# Substitutions in a minibinder against bacterial lumazine synthase

The starting design is a 67-residue minibinder that lays three β-strands against a helix and a neighboring loop of its target, bacterial 6,7-dimethyl-8-ribityllumazine synthase. All structures and binding effects described here are computed, not measured.

Target sequence: MTSTDTTSSKQTVAFIQACWHRDIVDRCKESFQKEMSSRSDINVECFEVAGAFEIPLHAKLLAQTGKYAAIVGAGLVTNSGIYRHEYVAQAVVSGLMQVQLETTTPVFSVVLTPHNFHNSEEHISFFREHFVVKGAEAASACISTLASLAKLKA

Starting design: MTLKELIQEYKEKGYKIYETYKMPIPMKDGEIRYYAYIEFYEYDEEDGEWEENDELVRFESEEDLLN

Modelled complex:
């Protein structure tokens, strides 16, 4: 065993995304990855799940492995289908908060729940760019929080 | 109409704005359009609670968006 093998302390963050509206949500993943790589040496592992409703379970299971310093959940929940989107959104956000508190693992939510989303060029183009912003904000929050928690534990 | 005038209109309606995102967006035809995405609380008298809502609003010019 070499000293490089025993001195690695590189942190890993999990990024979990729902597959709905992938053309929009991928912008968040790409922006998050870019910001994390430019401002830190933190590794990012990406996971894709069937929908926003599945994010909290995956976040809990990943947190329980002890491998991840933080977890990010990303998705776009719109008012389409049998259930009202606000009920799904509320359940997902509450579930992510519960995972954070139960596992003492920081969890960041980029699960956006616009009430007035339309499949128009205007909305699609806006939310693509908006998710770039949200991805960068999540990376900044993640880096800042991990630094703050490191000081608390020091 | 400017963003400042829209914000005042929201206040007069009783809305409580908590986030505003301003963004120029390049459209497929190469034109840049100017938007604000506004997130706010609206009081629902039936439920007796503040409920979240949002709107995407287009402005005629960058000047209207920045004011």
């Amino acid at each position: 065993m070499t000293s490089t093998d025993t001195t690695s302390s590189k942190q890993t963050v999990a990024f979990i995304q729902a597959c709905w509206h992938r053309d929009i949500v991928d912008r968040c993943k790409e922006s998050f990855q870019k910001e994390m790589s430019s401002r830190s040496d933190i590794n990012v592992e990406c996971f894709e799940v069937a929908g926003a409703f599945e994010i909290p379970l995956h976040a809990k299971l990943l947190a329980q492995t002890g491998k991840y310093a933080a977890i990010v959940g990303a998705g776009l929940v719109t008012n389409s289908g049998i259930y009202r989107h606000e009920y799904v959104a509320q359940a997902v956000v509450s579930g992510l908060m519960q995972v954070q508190l139960e596992t003492t693992t920081p969890v960041f939510s980029v699960v956006l729940t616009p009430h007035n989303f339309h499949n128009s060029e205007e909305h699609i183009s806006f939310f693509r760019e908006h998710f770039v912003v949200k991805g960068a904000e999540a990376a900044s929050a993640c880096i800042s929080t991990l630094a703050s928690l490191a000081k608390l534990k020091a | 109409m400017t963003l400042k005038e829209l914000i005042q209109e929201y206040k007069e309606k009783g809305y409580k704005i908590y986030e505003t995102y301003k963004m120029p967006i390049p459209m497929k035809d190469g034109e840049i359009r100017y938007y604000a995405y506004i997130e706010f609380y609206e009081y629902d008298e039936e439920d007796g609670e503040w409920e979240e809502n949002d709107e995407l609003v287009r402005f005629e010019s960058e000047e209207d968006l920045l004011n």

The binder's first strand follows the target helix: Y21 meets target H130 and K134, M23 and I25 share target F126 and E129, and M27 reaches target E121. On the second strand, Y35 touches target E122, and Y37 lies against target F126 and F127. On the third, L56 meets target H123 and F126, while E52, N53 and D54 hydrogen-bond to the target loop at H115 and N116.

Each trial alters the best binder so far, called the reference, and is compared with it.

## Trial 1: D54→L

With D54→L, predicted binding is far weaker. In the reference, D54 rests against target P114 and H115 and hydrogen-bonds to both the side chain and backbone of H115. The variant has no reliable pose, but a likely cause is that leucine's side chain cannot form hydrogen bonds.

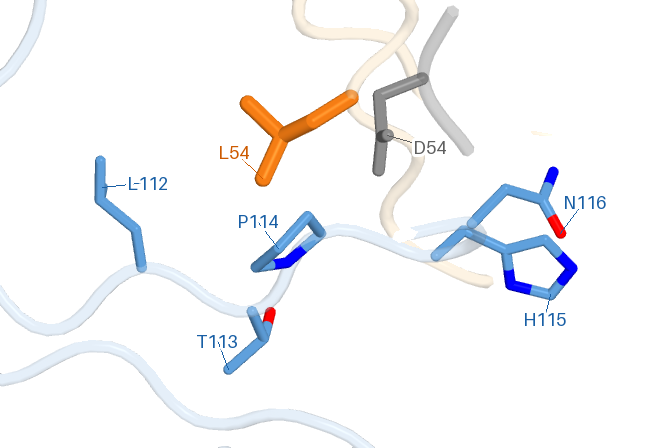
D54→L, with the old side chain in gray, the new one in orange, and target L112, T113, P114, H115 and N116 in blue. The close-ups each come from a single predicted structure, whose polar contacts are dashed; some don't hold up in repeat predictions, and the text doesn't count them.

## Trial 2: M27→E and L56→H

Together, M27→E and L56→H send computed binding sharply down. The binder can no longer be placed with confidence. Glutamate at 27 may repel target E121, and histidine at 56 may fit poorly where leucine meets target H123 and F126. Either or both could be responsible.

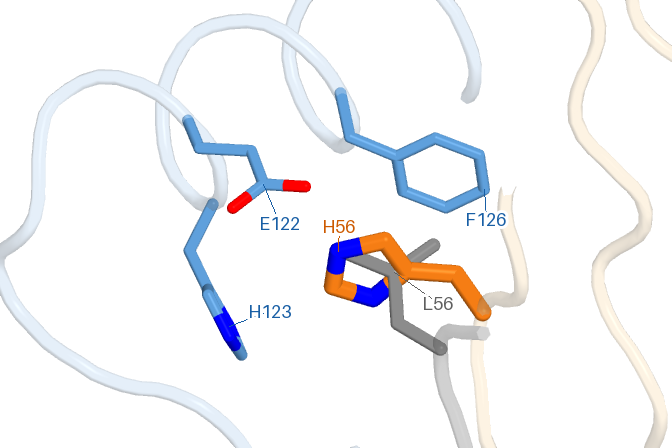
L56→H beside target E122, H123 and F126.

## Trial 3: Y37→S

Y37→S is computed to be strongly unfavorable. The tyrosine lies against two target phenylalanines, F126 and F127, and no dependable pose emerges without it. Serine is probably too small and polar to cover this aromatic patch.

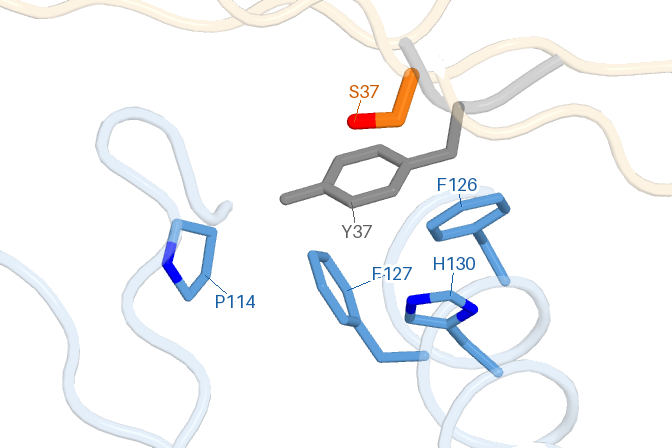
Y37→S with target P114, F126, F127 and H130.

## Trial 4: K28→E and E52→P

Combining K28→E and E52→P leaves predicted binding about the same, and neither is kept. Both positions hydrogen-bond through their backbones, loop residue 28 to target E121 and strand residue 52 to target H115. Those bonds survive, which may explain the tolerance. E28 also brings a like charge near target E121, while P52 gains packing against target H115.

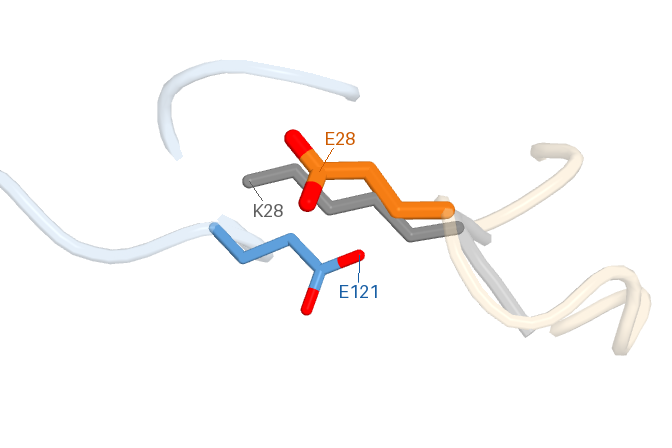
K28→E next to target E121.

## Trial 5: Y21→W

Computed binding holds roughly level with Y21→W, so tyrosine stays. Tryptophan keeps the contact with target H130 and spreads onto K134 and E137, but gives up the hydrogen bond to K134. Broader packing may simply offset the lost bond.

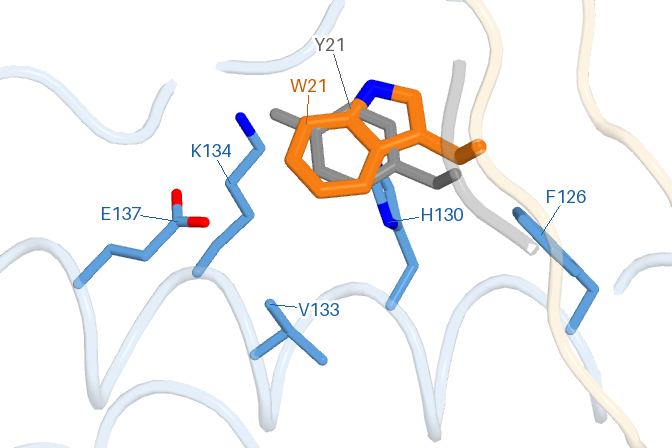
Y21→W among target F126, H130, V133, K134 and E137.

## Trial 6: D54→S

D54→S is predicted to weaken binding. Serine can form hydrogen bonds, but it is shorter than aspartate and uncharged, so it may not reproduce the bonds to target H115. The variant's pose is too uncertain to confirm this.

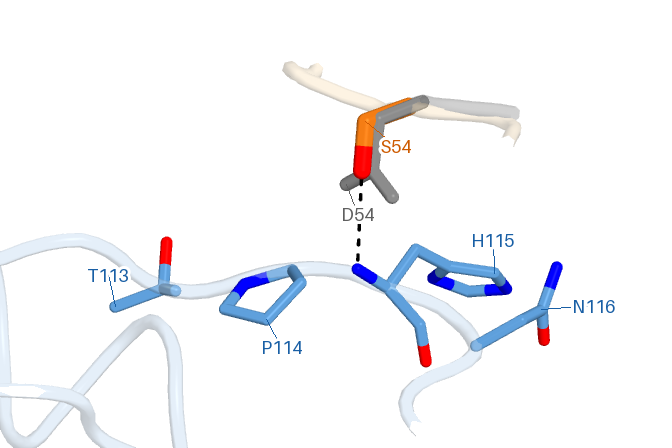
D54→S beside target T113, P114, H115 and N116.

## Trial 7: Y21→R and D54→N

Predicted binding is weaker with Y21→R and D54→N. No trustworthy pose shows why. Arginine would put a positive charge near target K134, while asparagine keeps aspartate's size but loses its charge beside target H115. The result fits a preference for aspartate at 54, although the arginine could also account for it.

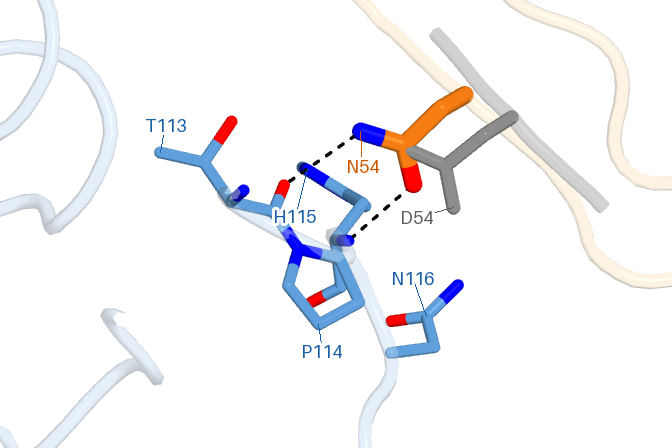
D54→N with target T113, P114, H115 and N116.

## Trial 8: I25→D

Computed binding goes down with I25→D. Isoleucine touches target S125, F126 and E129, whereas aspartate finds no lasting partner, perhaps because E129 repels it. The binder shifts: its Y21 trades the hydrogen bond to target K134 for one to H130 and meets F126, and binder E19 comes near the like-charged target E137.

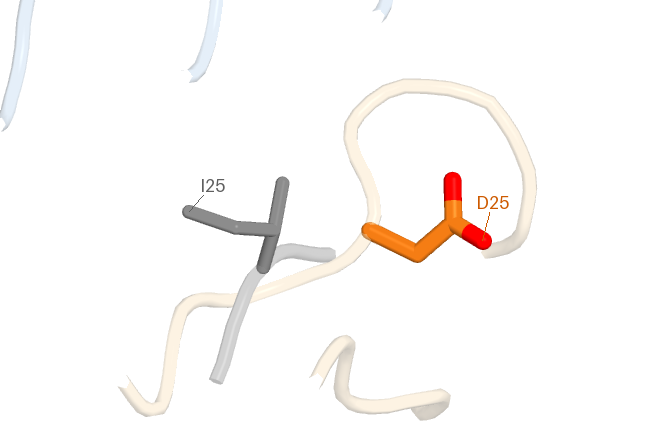
I25→D, with the previous binder superimposed on the new pose.

## Trial 9: L56→Q

L56→Q is predicted to weaken binding greatly. The variant's placement is unresolved, but leucine's contacts with target H123 and F126 suggest a reason: a polar amide is a poor replacement for a branched hydrocarbon against these rings.

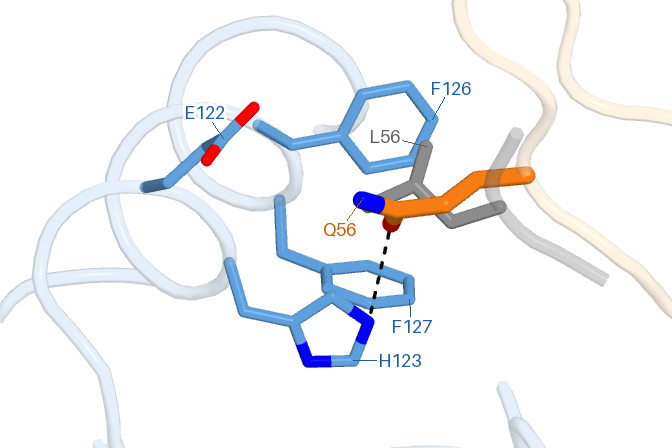
L56→Q with target E122, H123, F126 and F127.

## Trial 10: I25→M and R33→K

The pair I25→M and R33→K is computed to be unfavorable. The longer, unbranched methionine may fit less well against target S125, F126 and E129. Binder R33, on the second strand, has no consistent target contact in the reference, but without a reliable new pose neither substitution can be singled out.

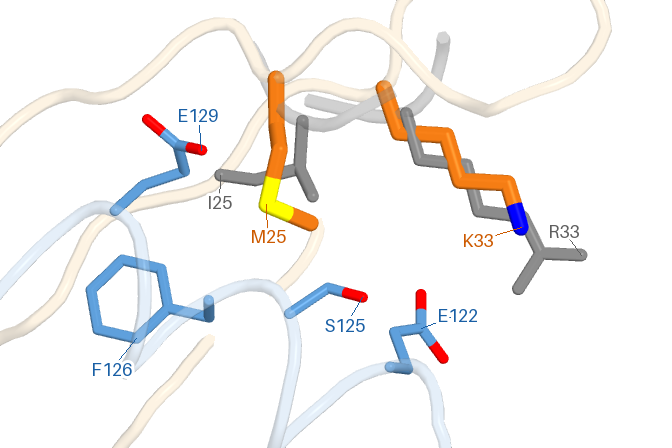
I25→M and R33→K with target E122, S125, F126 and E129.

## Trial 11: M23→L

M23→L is predicted to strengthen binding, and this variant replaces the starting design as the reference. Leucine keeps methionine's contacts with target F126 and E129 and adds H130. Its branched, less flexible side chain plausibly sits more snugly on this face of the helix.

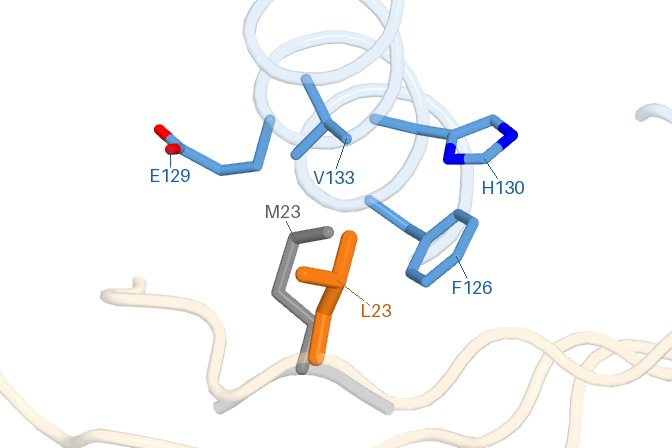
M23→L against target F126, E129, H130 and V133.

## Trial 12: K4→N and Y35→F

Computed binding goes up with K4→N and Y35→F, and both are carried forward. Position 4, in the binder's first helix, makes no persistent target contact before or after. F35 touches target E122 and F126, as Y35 does in the reference.

The gains appear nearby: binder R33 and R58 form salt bridges with target E122, and binder M27 now touches it too. Removing the tyrosine hydroxyl may let these residues gather around the glutamate, though the trial does not separate the two substitutions.

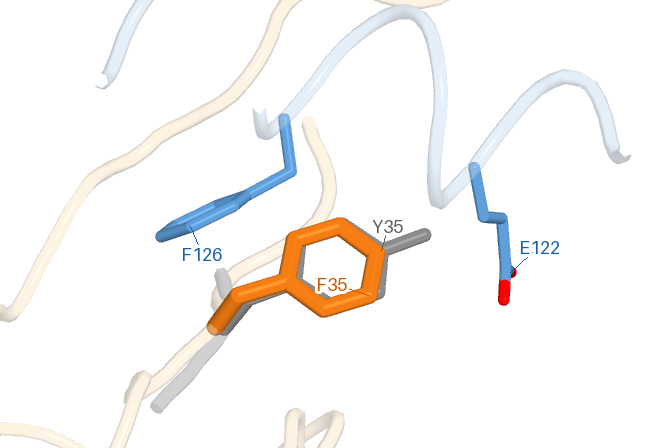
Y35→F beside target E122 and F126.

## Trial 13: I25→T

I25→T is computed to be favorable and joins the reference. Threonine keeps the contact with target S125 but lets go of F126 and E129. Binder P26 now meets target E129, binder M27 reaches target S125, and binder D54 gains a hydrogen bond to the backbone of target N116. In exchange, binder Y21 and L23 leave target V133, and Y21 loses a hydrogen bond to target E137.

Threonine is β-branched like isoleucine, which suits a strand, but smaller. It may let the sheet settle differently without the charge of aspartate or the length of methionine.

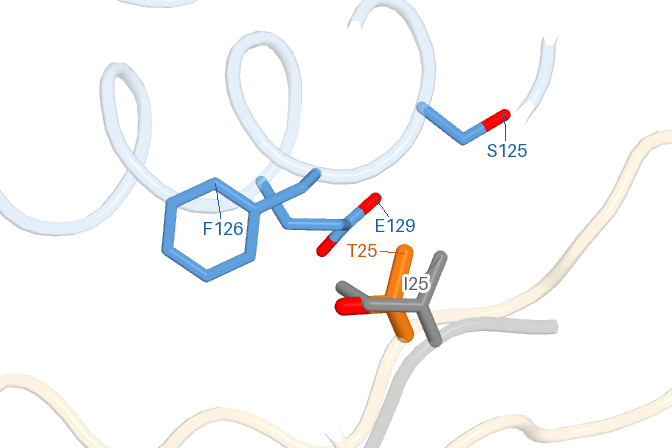
I25→T with target S125, F126 and E129.

## Trial 14: K28→E

On its own, K28→E makes no clear difference to predicted binding, so lysine remains. The backbone hydrogen bond to target E121 again persists, and added packing there may offset the like charge. Binder Y21 loses its packing against target K134, and binder D54 its bond to the target H115 side chain, at no evident net cost.

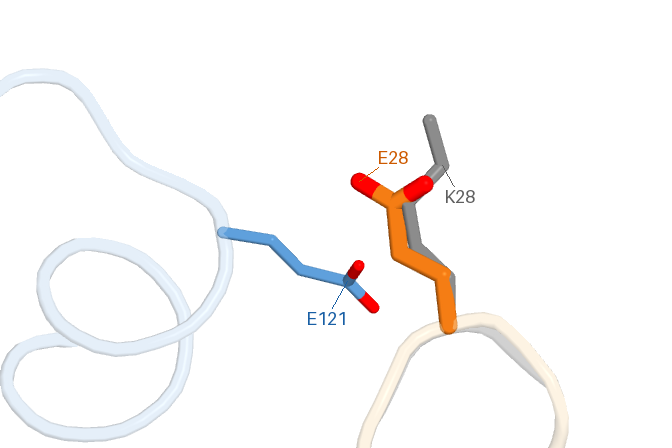
K28→E beside target E121.

## Trial 15: N53→D

N53→D is computed to be about neutral and is not adopted. Either residue hydrogen-bonds to target N116, probably because both offer an acceptor oxygen at similar reach. The bond from binder D54 to the target H115 side chain drops out here too, suggesting that this particular bond is dispensable.

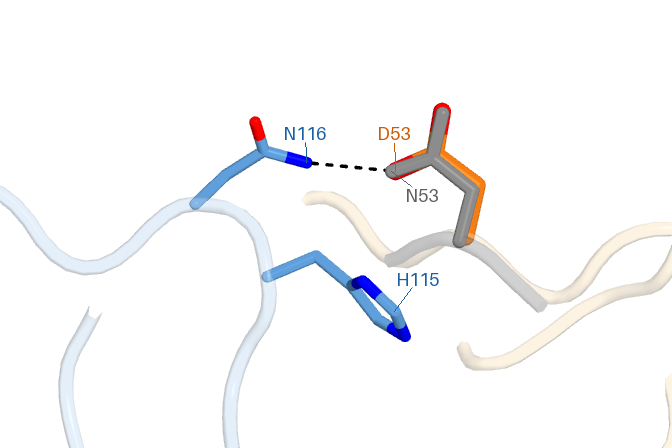
N53→D with target H115 and N116.

## Trial 16: L56→D

Predicted binding is much weaker with L56→D, so leucine is retained. Aspartate still touches target H123 and F126 and even hydrogen-bonds to H123, while binder Y21 regains target V133 and E137. However, binder N53 and D54 lose hydrogen bonds to target N116, and binder M27 leaves target S125. Burying a charge against F126 and loosening the hold on the loop probably cost more than the new contacts return.

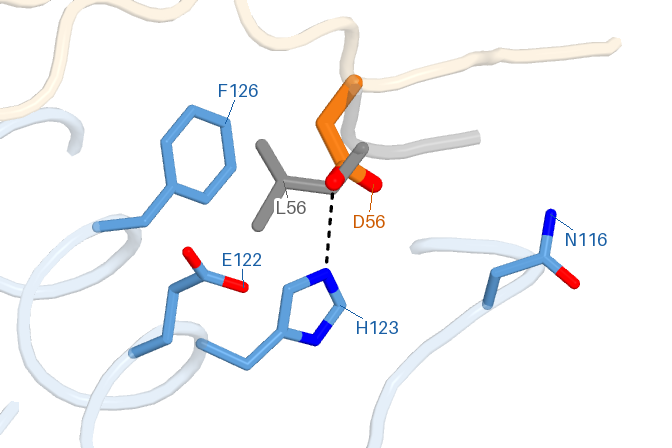
L56→D among target N116, E122, H123 and F126.

## The final design: K4→N, M23→L, I25→T and Y35→F

The best design overall is the reference from trial 13. Its predicted binding is far stronger than that of the starting design, and its interface is modelled with confidence.

Final sequence: MTLNELIQEYKEKGYKIYETYKLPTPMKDGEIRYFAYIEFYEYDEEDGEWEENDELVRFESEEDLLN

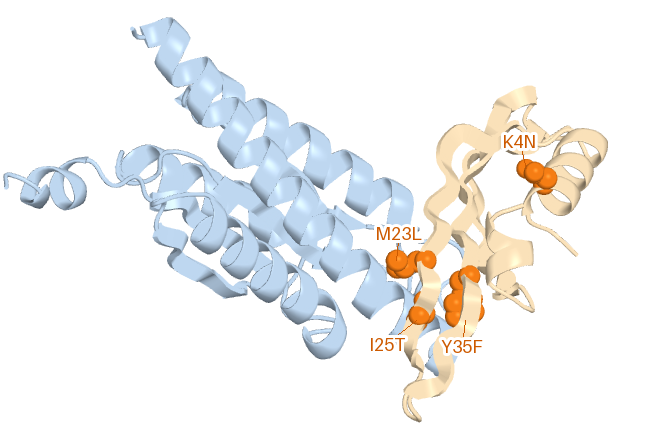
The whole final complex, with the target in pale blue, the binder in pale orange and the side chains that differ from the start as orange spheres.

## What this target wants from a binder

The predictions favor nonpolar cover around target F126, supplied by binder L23, F35, Y37 and L56. Leucine is preferred to methionine at 23, the aromatic tyrosine to serine at 37, and leucine to the polar residues tried at 56. At the target loop, from P114 to N116, they favor aspartate at binder position 54, flanked by hydrogen bonds from positions 52 and 53.

A small, uncharged, β-branched threonine does best at binder position 25. Phenylalanine at 35, accompanied by salt bridges from binder R33 and R58 to target E122, is also favored, though it is tested only together with K4→N. Binder positions 21, 28, 52 and 53 allow some variation with little predicted effect.

The substitutions to avoid, according to the predictions, are those that put polarity or charge at 56, strip the ring from 37, replace the aspartate at 54, or set a negative charge at 25 beside target E129.